# Side-chain changes in a nanobody against a Paramecium glutaredoxin domain-containing protein

The starting design is a 121-residue nanobody (VHH) that sets all three CDR loops against helices and an adjoining loop of a glutaredoxin domain-containing protein from Paramecium. All complexes described here are computer models, and the binding outcomes drawn from them are predictions, not measurements.

Target sequence: MGGNSSNIMKPEEIKSEKTVVVYGSDNCPYCFKVKKIFEELNVQIDYRNVDENKNYDEEKQKLMTFLKYDTIPLVFIKNQFIGGCSNVKELEAKGELLNKVQ

Starting design: EVQLVESGGRLVRTGGSLRLSCAASGDTDRIDFMGWFRQAPGKEREVVAEIDWSSGRTWHADFVKGRFTISRDNAKNTVYLQMNSLKPEDTAVYYCAAEDLFNLDVEYDHWGQGTQVTVSS

This is the structural model for those sequences.
Amino acid sequence: MGGNSSNIMKPEEIKSEKTVVVYGSDNCPYCFKVKKIFEELNVQIDYRNVDENKNYDEEKQKLMTFLKYDTIPLVFIKNQFIGGCSNVKELEAKGELLNKVQ
Amino acid sequence: EVQLVESGGRLVRTGGSLRLSCAASGDTDRIDFMGWFRQAPGKEREVVAEIDWSSGRTWHADFVKGRFTISRDNAKNTVYLQMNSLKPEDTAVYYCAAEDLFNLDVEYDHWGQGTQVTVSS
Repeated sequence: MGGNSSNIMKPEEIKSEKTVVVYGSDNCPYCFKVKKIFEELNVQIDYRNVDENKNYDEEKQKLMTFLKYDTIPLVFIKNQFIGGCSNVKELEAKGELLNKVQ
Repeated sequence: EVQLVESGGRLVRTGGSLRLSCAASGDTDRIDFMGWFRQAPGKEREVVAEIDWSSGRTWHADFVKGRFTISRDNAKNTVYLQMNSLKPEDTAVYYCAAEDLFNLDVEYDHWGQGTQVTVSS
């Protein structure tokens, strides 16, 4: 029962029908901002609420361990880690966010 | 530029109630989020509550949930912090803050000068 091999998750292991996957919380204003940004671009996202789903919280912690990243939201586009709210805002400001989704 | 002015801080007894106000003026169309923060002597500043300006959606820190409520008055460009069931550990300077819509850094960049709340035993 190897605990160390089970404590990470790589972004390519995320399985979703959506191009954009976000691990976040309803008690997180910046998670809300990320949802608004994608909504305004008419991009559907797989929003994984870590407060309401223990499996998503475990996935989040394993992803954080692999990425060495310790805040939410965690934003993934086509299984590539984009970062958090500031990274999404930067891509949007450059006009590059929608291109990454398509 | 946005200016923020807090008011309403005073001495209250444990178990008492108090309402803080934060009036925003200037370029208020640029406001994205507003929040209340507090800082007790010798402690780091901490978030108390936040509100999304356009939708009115709110968030409250766990240590105040059920006791404090952030709200807004659209017509007056004002946010409030209703504080109930006050405890001595709520003693702090309370700051109002706002985040600019166009700030690419996710941080509050406009701050008031603060209002002192003191809760006696």

Numbering is sequential along each chain and follows no antibody scheme. In CDR1, binder D32 forms a salt bridge with target K33, and F33 rests against target P29 and K33. In CDR2, D52, R57 and W59 surround target F32. Binder D52 also pairs with target K36, R57 lies near the like charge of target K35, and W59 covers target N27 and P29. Both R57 and W59 hydrogen-bond to the backbone of target D26.

In CDR3, E99 bridges target K33 and K89, and N103 makes a backbone hydrogen bond to that same K89. Binder V106 makes one to target Y30 while nestling against Y30, C85 and S86.

Each candidate is made from, and compared with, the best design so far, called the parent. Changes always refer to binder residues.

## 1. E50→D and E107→D

This variant is predicted to bind far less tightly than the parent. In the parent, E50 only grazes target P29, and E107 target Y30. Both changes keep the charge and shorten the side chain, yet the candidate cannot be placed reliably on the target. Such marginal contacts do not explain the loss.

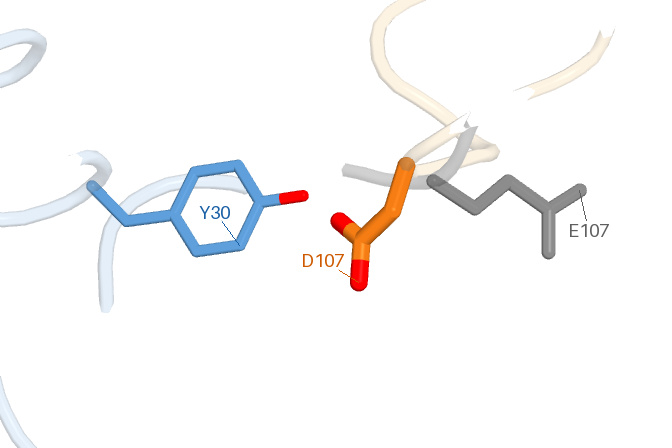
E107→D near target Y30, overlaid on the parent's pose, with the old side chain gray, the new one orange and target residues blue. In every panel, a dashed line is a polar contact in that particular model; the text counts only contacts that most of the models share.

## 2. W59→V

W59→V gives a far worse predicted binder. The tryptophan spans target N27, P29 and F32 and hydrogen-bonds to the D26 backbone, whereas with valine no dependable pose emerges. A small aliphatic side chain probably replaces neither the broad indole face nor its hydrogen-bond donor.

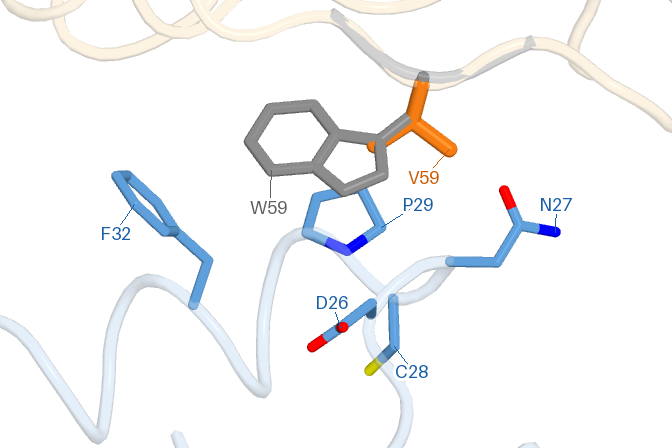
W59→V on the parent's pose, with target D26, N27, C28, P29 and F32.

## 3. V106→D

Predicted affinity increases following V106→D. Aspartate keeps valine's contacts with target Y30, C85 and S86, and adds a hydrogen bond to the S86 backbone and a salt bridge with K89. Binder L104 also settles against that lysine. A backbone amide and a nearby positive charge plausibly make this a good site for a carboxylate. The candidate becomes the parent.

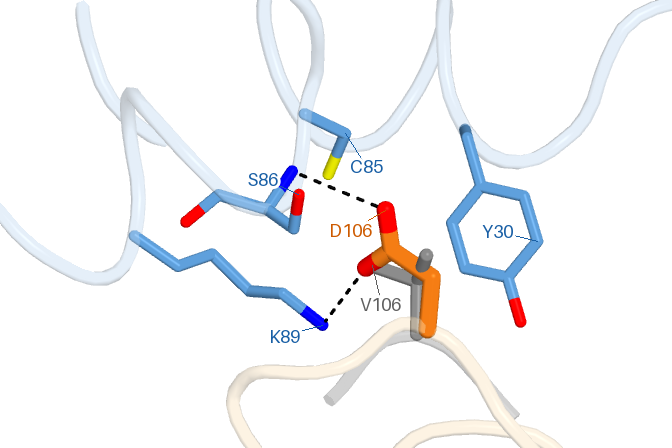
V106→D with target Y30, C85, S86 and K89.

## 4. R57→S

Taken alone, R57→S is expected to loosen binding relative to the parent. Serine gives up the hydrogen bond to target D26, stays against F32, and touches and hydrogen-bonds to K36. The binder shifts: its E50 now pairs with target K33 in place of D32, its F33 moves from target P29 to F32, and its D52 approaches target E40. That meeting of like charges, with the lost contacts, may outweigh the gains. The parent is kept.

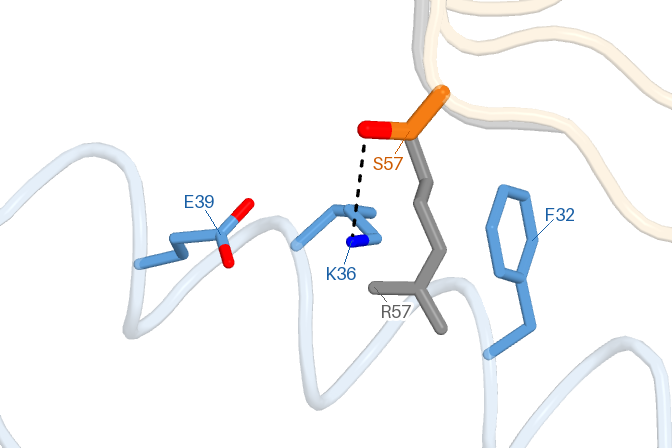
R57→S with target F32, K36 and E39, the parent overlaid on the new pose.

## 5. S54→T, D106→G and Y108→I

The three changes yield a far worse predicted binder. Binder S54 and Y108 merely brush target K36 and Y30, respectively, while D106 is closely engaged. The candidate finds no reliable placement. Removing the carboxylate that holds target S86 and K89 is a plausible cause, but the changes are not separated.

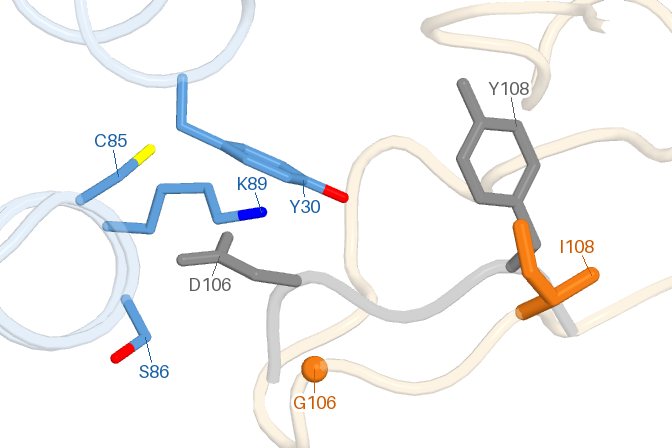
D106→G and Y108→I on the parent's pose, with target Y30, C85, S86 and K89.

## 6. L101→R

Computed affinity is roughly maintained after L101→R. Neither side chain at this CDR3 position makes lasting contact with the target, which probably explains why the added charge matters little. The change is not carried forward.

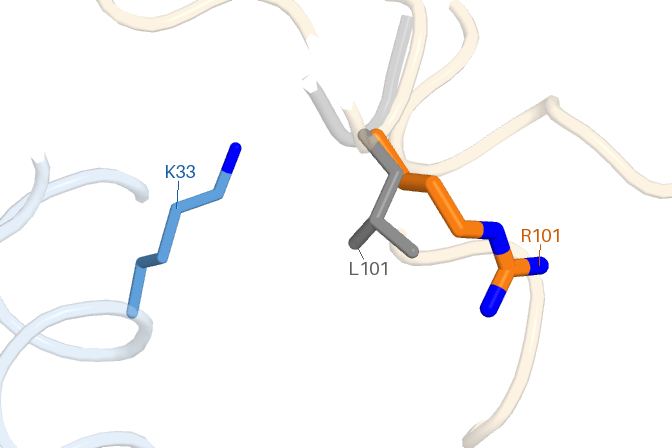
L101→R with target K33.

## 7. D100→S

By itself, the D100→S variant is predicted to bind about as tightly as the parent. Neither aspartate nor serine at this CDR3 position engages the target consistently, so the charge appears dispensable. The parent stays.

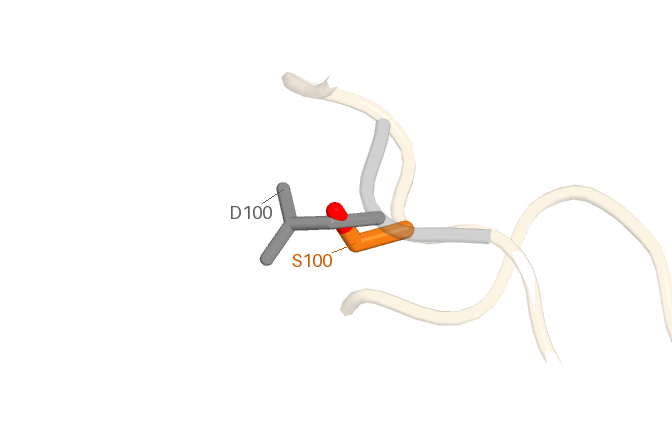
D100→S, with no target residue near enough to be drawn.

## 8. L104→H and D106→L

This pair makes a far worse predicted binder. In the parent, L104 lies against target K89 and A93, and D106 pairs with the same lysine. The candidate has no trustworthy pose. Leucine cannot reproduce the carboxylate's polar bonds, and histidine makes a nonpolar contact more polar, so either change could contribute.

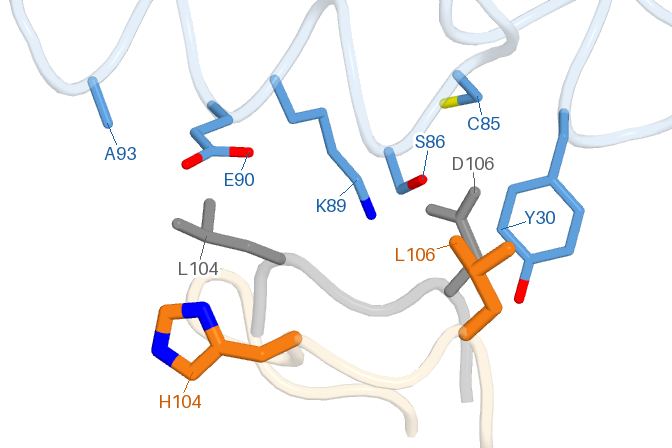
L104→H and D106→L on the parent's pose, with target Y30, C85, S86, K89, E90 and A93.

## 9. F33→D and D106→S

Expected affinity falls sharply following F33→D and D106→S. The first removes a ring lying against target P29, Y30 and K33, and the second removes the charge paired with target K89. No convincing complex results, and the two losses cannot be weighed separately.

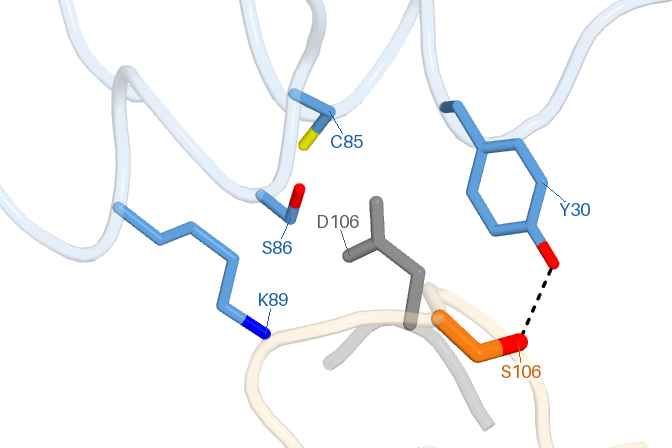
D106→S with target Y30, C85, S86 and K89.

## 10. D32→K, R57→S and D100→S

Taken together, these changes are predicted to tighten binding. The binder shifts, and position 32 exchanges its salt bridge to target K33 for bridges to E40 and E92. Binder S57 again trades target D26 for K36, while S100 remains disengaged. Binder F33 leaves target P29 for F32 and K36, binder E50 pairs with target K33, and binder E99 loses a hydrogen bond to target Y30.

On this same parent, R57→S alone is unfavorable and D100→S neutral. The lysine may therefore stabilize the shifted pose by reaching an acidic patch, although it is not tested alone. All three changes are carried forward.

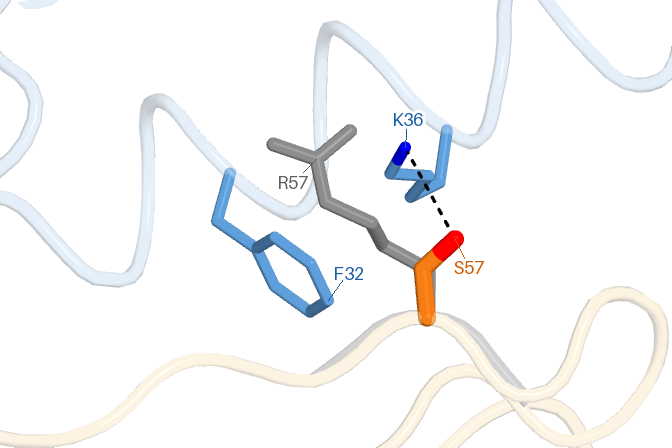
R57→S with target F32 and K36, the parent overlaid on the new pose.

## 11. S57→T and D106→N

The result is a worse predicted binder. Threonine still touches target K36 but loses serine's hydrogen bond to it and the contact with target F32, perhaps because its methyl group fits poorly. Position 106 rests against target Y30 before and after, although losing its charge could also matter. Neither change is kept.

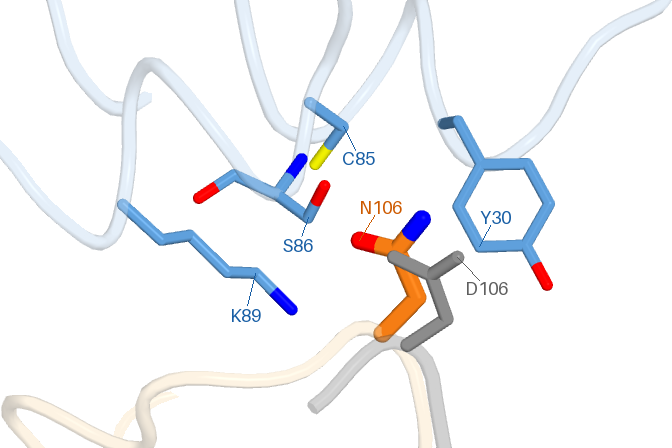
D106→N with target Y30, C85, S86 and K89.

## 12. T58→V

Modeled affinity is essentially unchanged following T58→V. These similarly shaped CDR2 residues both only skim target F32, suggesting that the hydroxyl contributes little. The parent is retained.

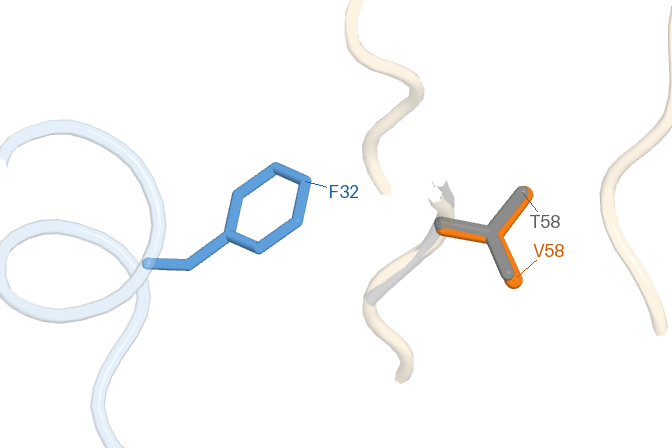
T58→V with target F32.

## 13. Y108→E

On its own, the Y108→E variant is predicted to bind more tightly than the parent. Tyrosine lies against target K33, whereas glutamate makes no persistent contact in this model. Elsewhere, binder E50 gains contact with target F32. The contacts do not readily explain the improvement, though longer-range attraction to the target's lysines is possible. The change is carried forward.

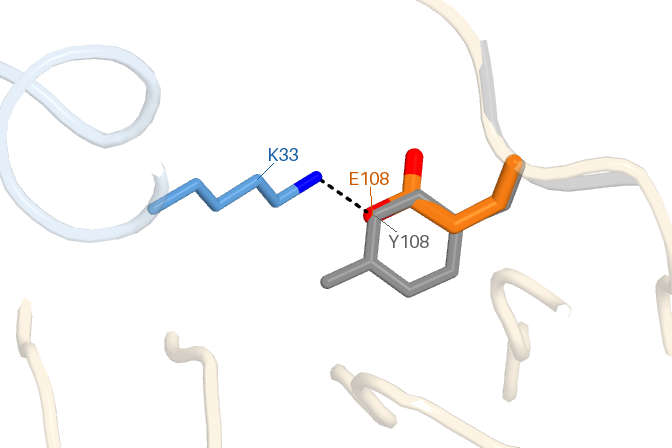
Y108→E with target K33.

## 14. F33→T and E99→D

These changes produce a far worse computed binder. In the parent, F33 sits against target F32, K33 and K36, and E99 bridges target K33 and K89. With both side chains smaller, the binder cannot be positioned with confidence. Lost aromatic packing, shorter carboxylate reach or both could be responsible.

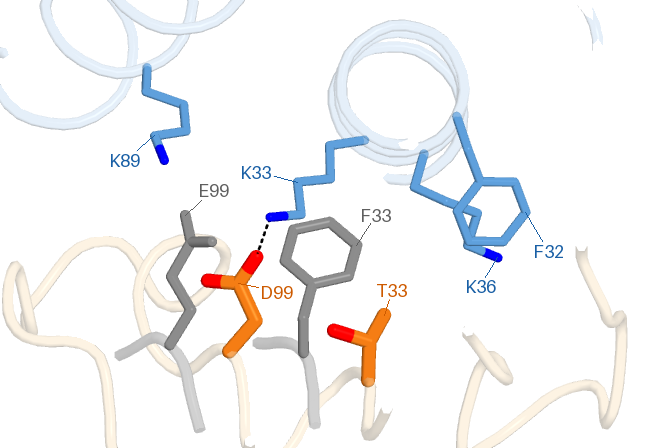
F33→T and E99→D with target F32, K33, K36 and K89.

## 15. S55→F

Predicted affinity decreases following S55→F. The CDR2 serine scarcely reaches target K36. Phenylalanine leans on target E40, and binder S57 loses its hydrogen bond to target K36. A nonpolar ring beside a carboxylate seems poor compensation for that bond, and the parent stays.

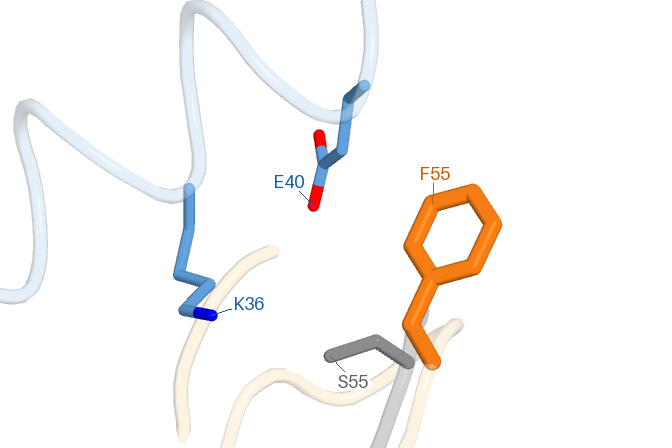
S55→F with target K36 and E40.

## 16. E99→D and L104→T

This variant is expected to bind more tightly than the parent. Binder D99 preserves the salt bridges to target K33 and K89. Position 104 goes from a glancing contact with target A93 to resting against E90, and binder D106 regains its hydrogen bond to the target S86 backbone. CDR3 may sit more snugly, but neither change can take sole credit, and both are kept. The tolerance of D99 here points to F33→T as the likelier problem in candidate 14.

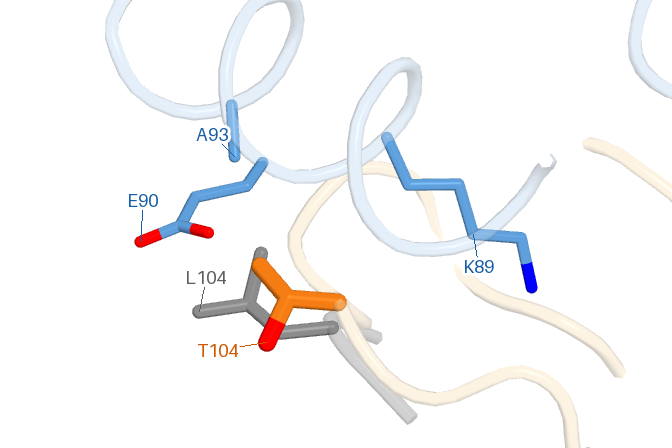
L104→T with target K89, E90 and A93.

## The final design and what the target favors

Candidate 16 is the best overall and is predicted to bind far better than the starting design. It carries D32→K, R57→S, E99→D, D100→S, L104→T, V106→D and Y108→E.

Final design: EVQLVESGGRLVRTGGSLRLSCAASGDTDRIKFMGWFRQAPGKEREVVAEIDWSSGSTWHADFVKGRFTISRDNAKNTVYLQMNSLKPEDTAVYYCAADSLFNTDDEEDHWGQGTQVTVSS

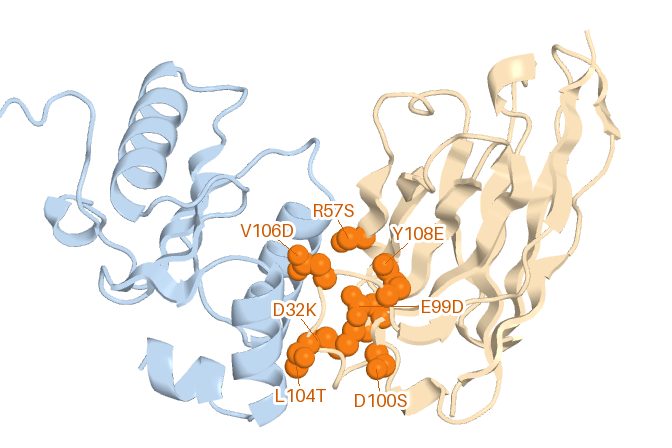
The final complex, with the target pale blue, the binder pale orange and side chains that differ from the start as orange spheres.

In this confidently modeled interface, binder E108 now forms a salt bridge with target K33, and binder D105 makes a backbone hydrogen bond to target K89. Binder D52 touches target K36 but lies near the like charge of E39.

The predictions favor aromatic side chains at binder positions 33 and 59, gathered around target F32, with complementary charges nearby. Acidic residues at 50, 99 and 108 meet target K33, with 99 also reaching K89, while lysine at 32 meets target E40 and E92. Aspartate is favored at 106, beside target Y30 and the S86 backbone. Serine at 57 and threonine at 104 suit target K36 and E90, respectively, although each is favored only as part of a combination.

Binder positions 58, 100 and 101 tolerate the changes tried. The predictions argue against replacing either aromatic residue with a small one, adding a bulky ring at 55, introducing serine at 57 in isolation, or shortening E50 and E107 together. Every combination that removes D106 also fares worse.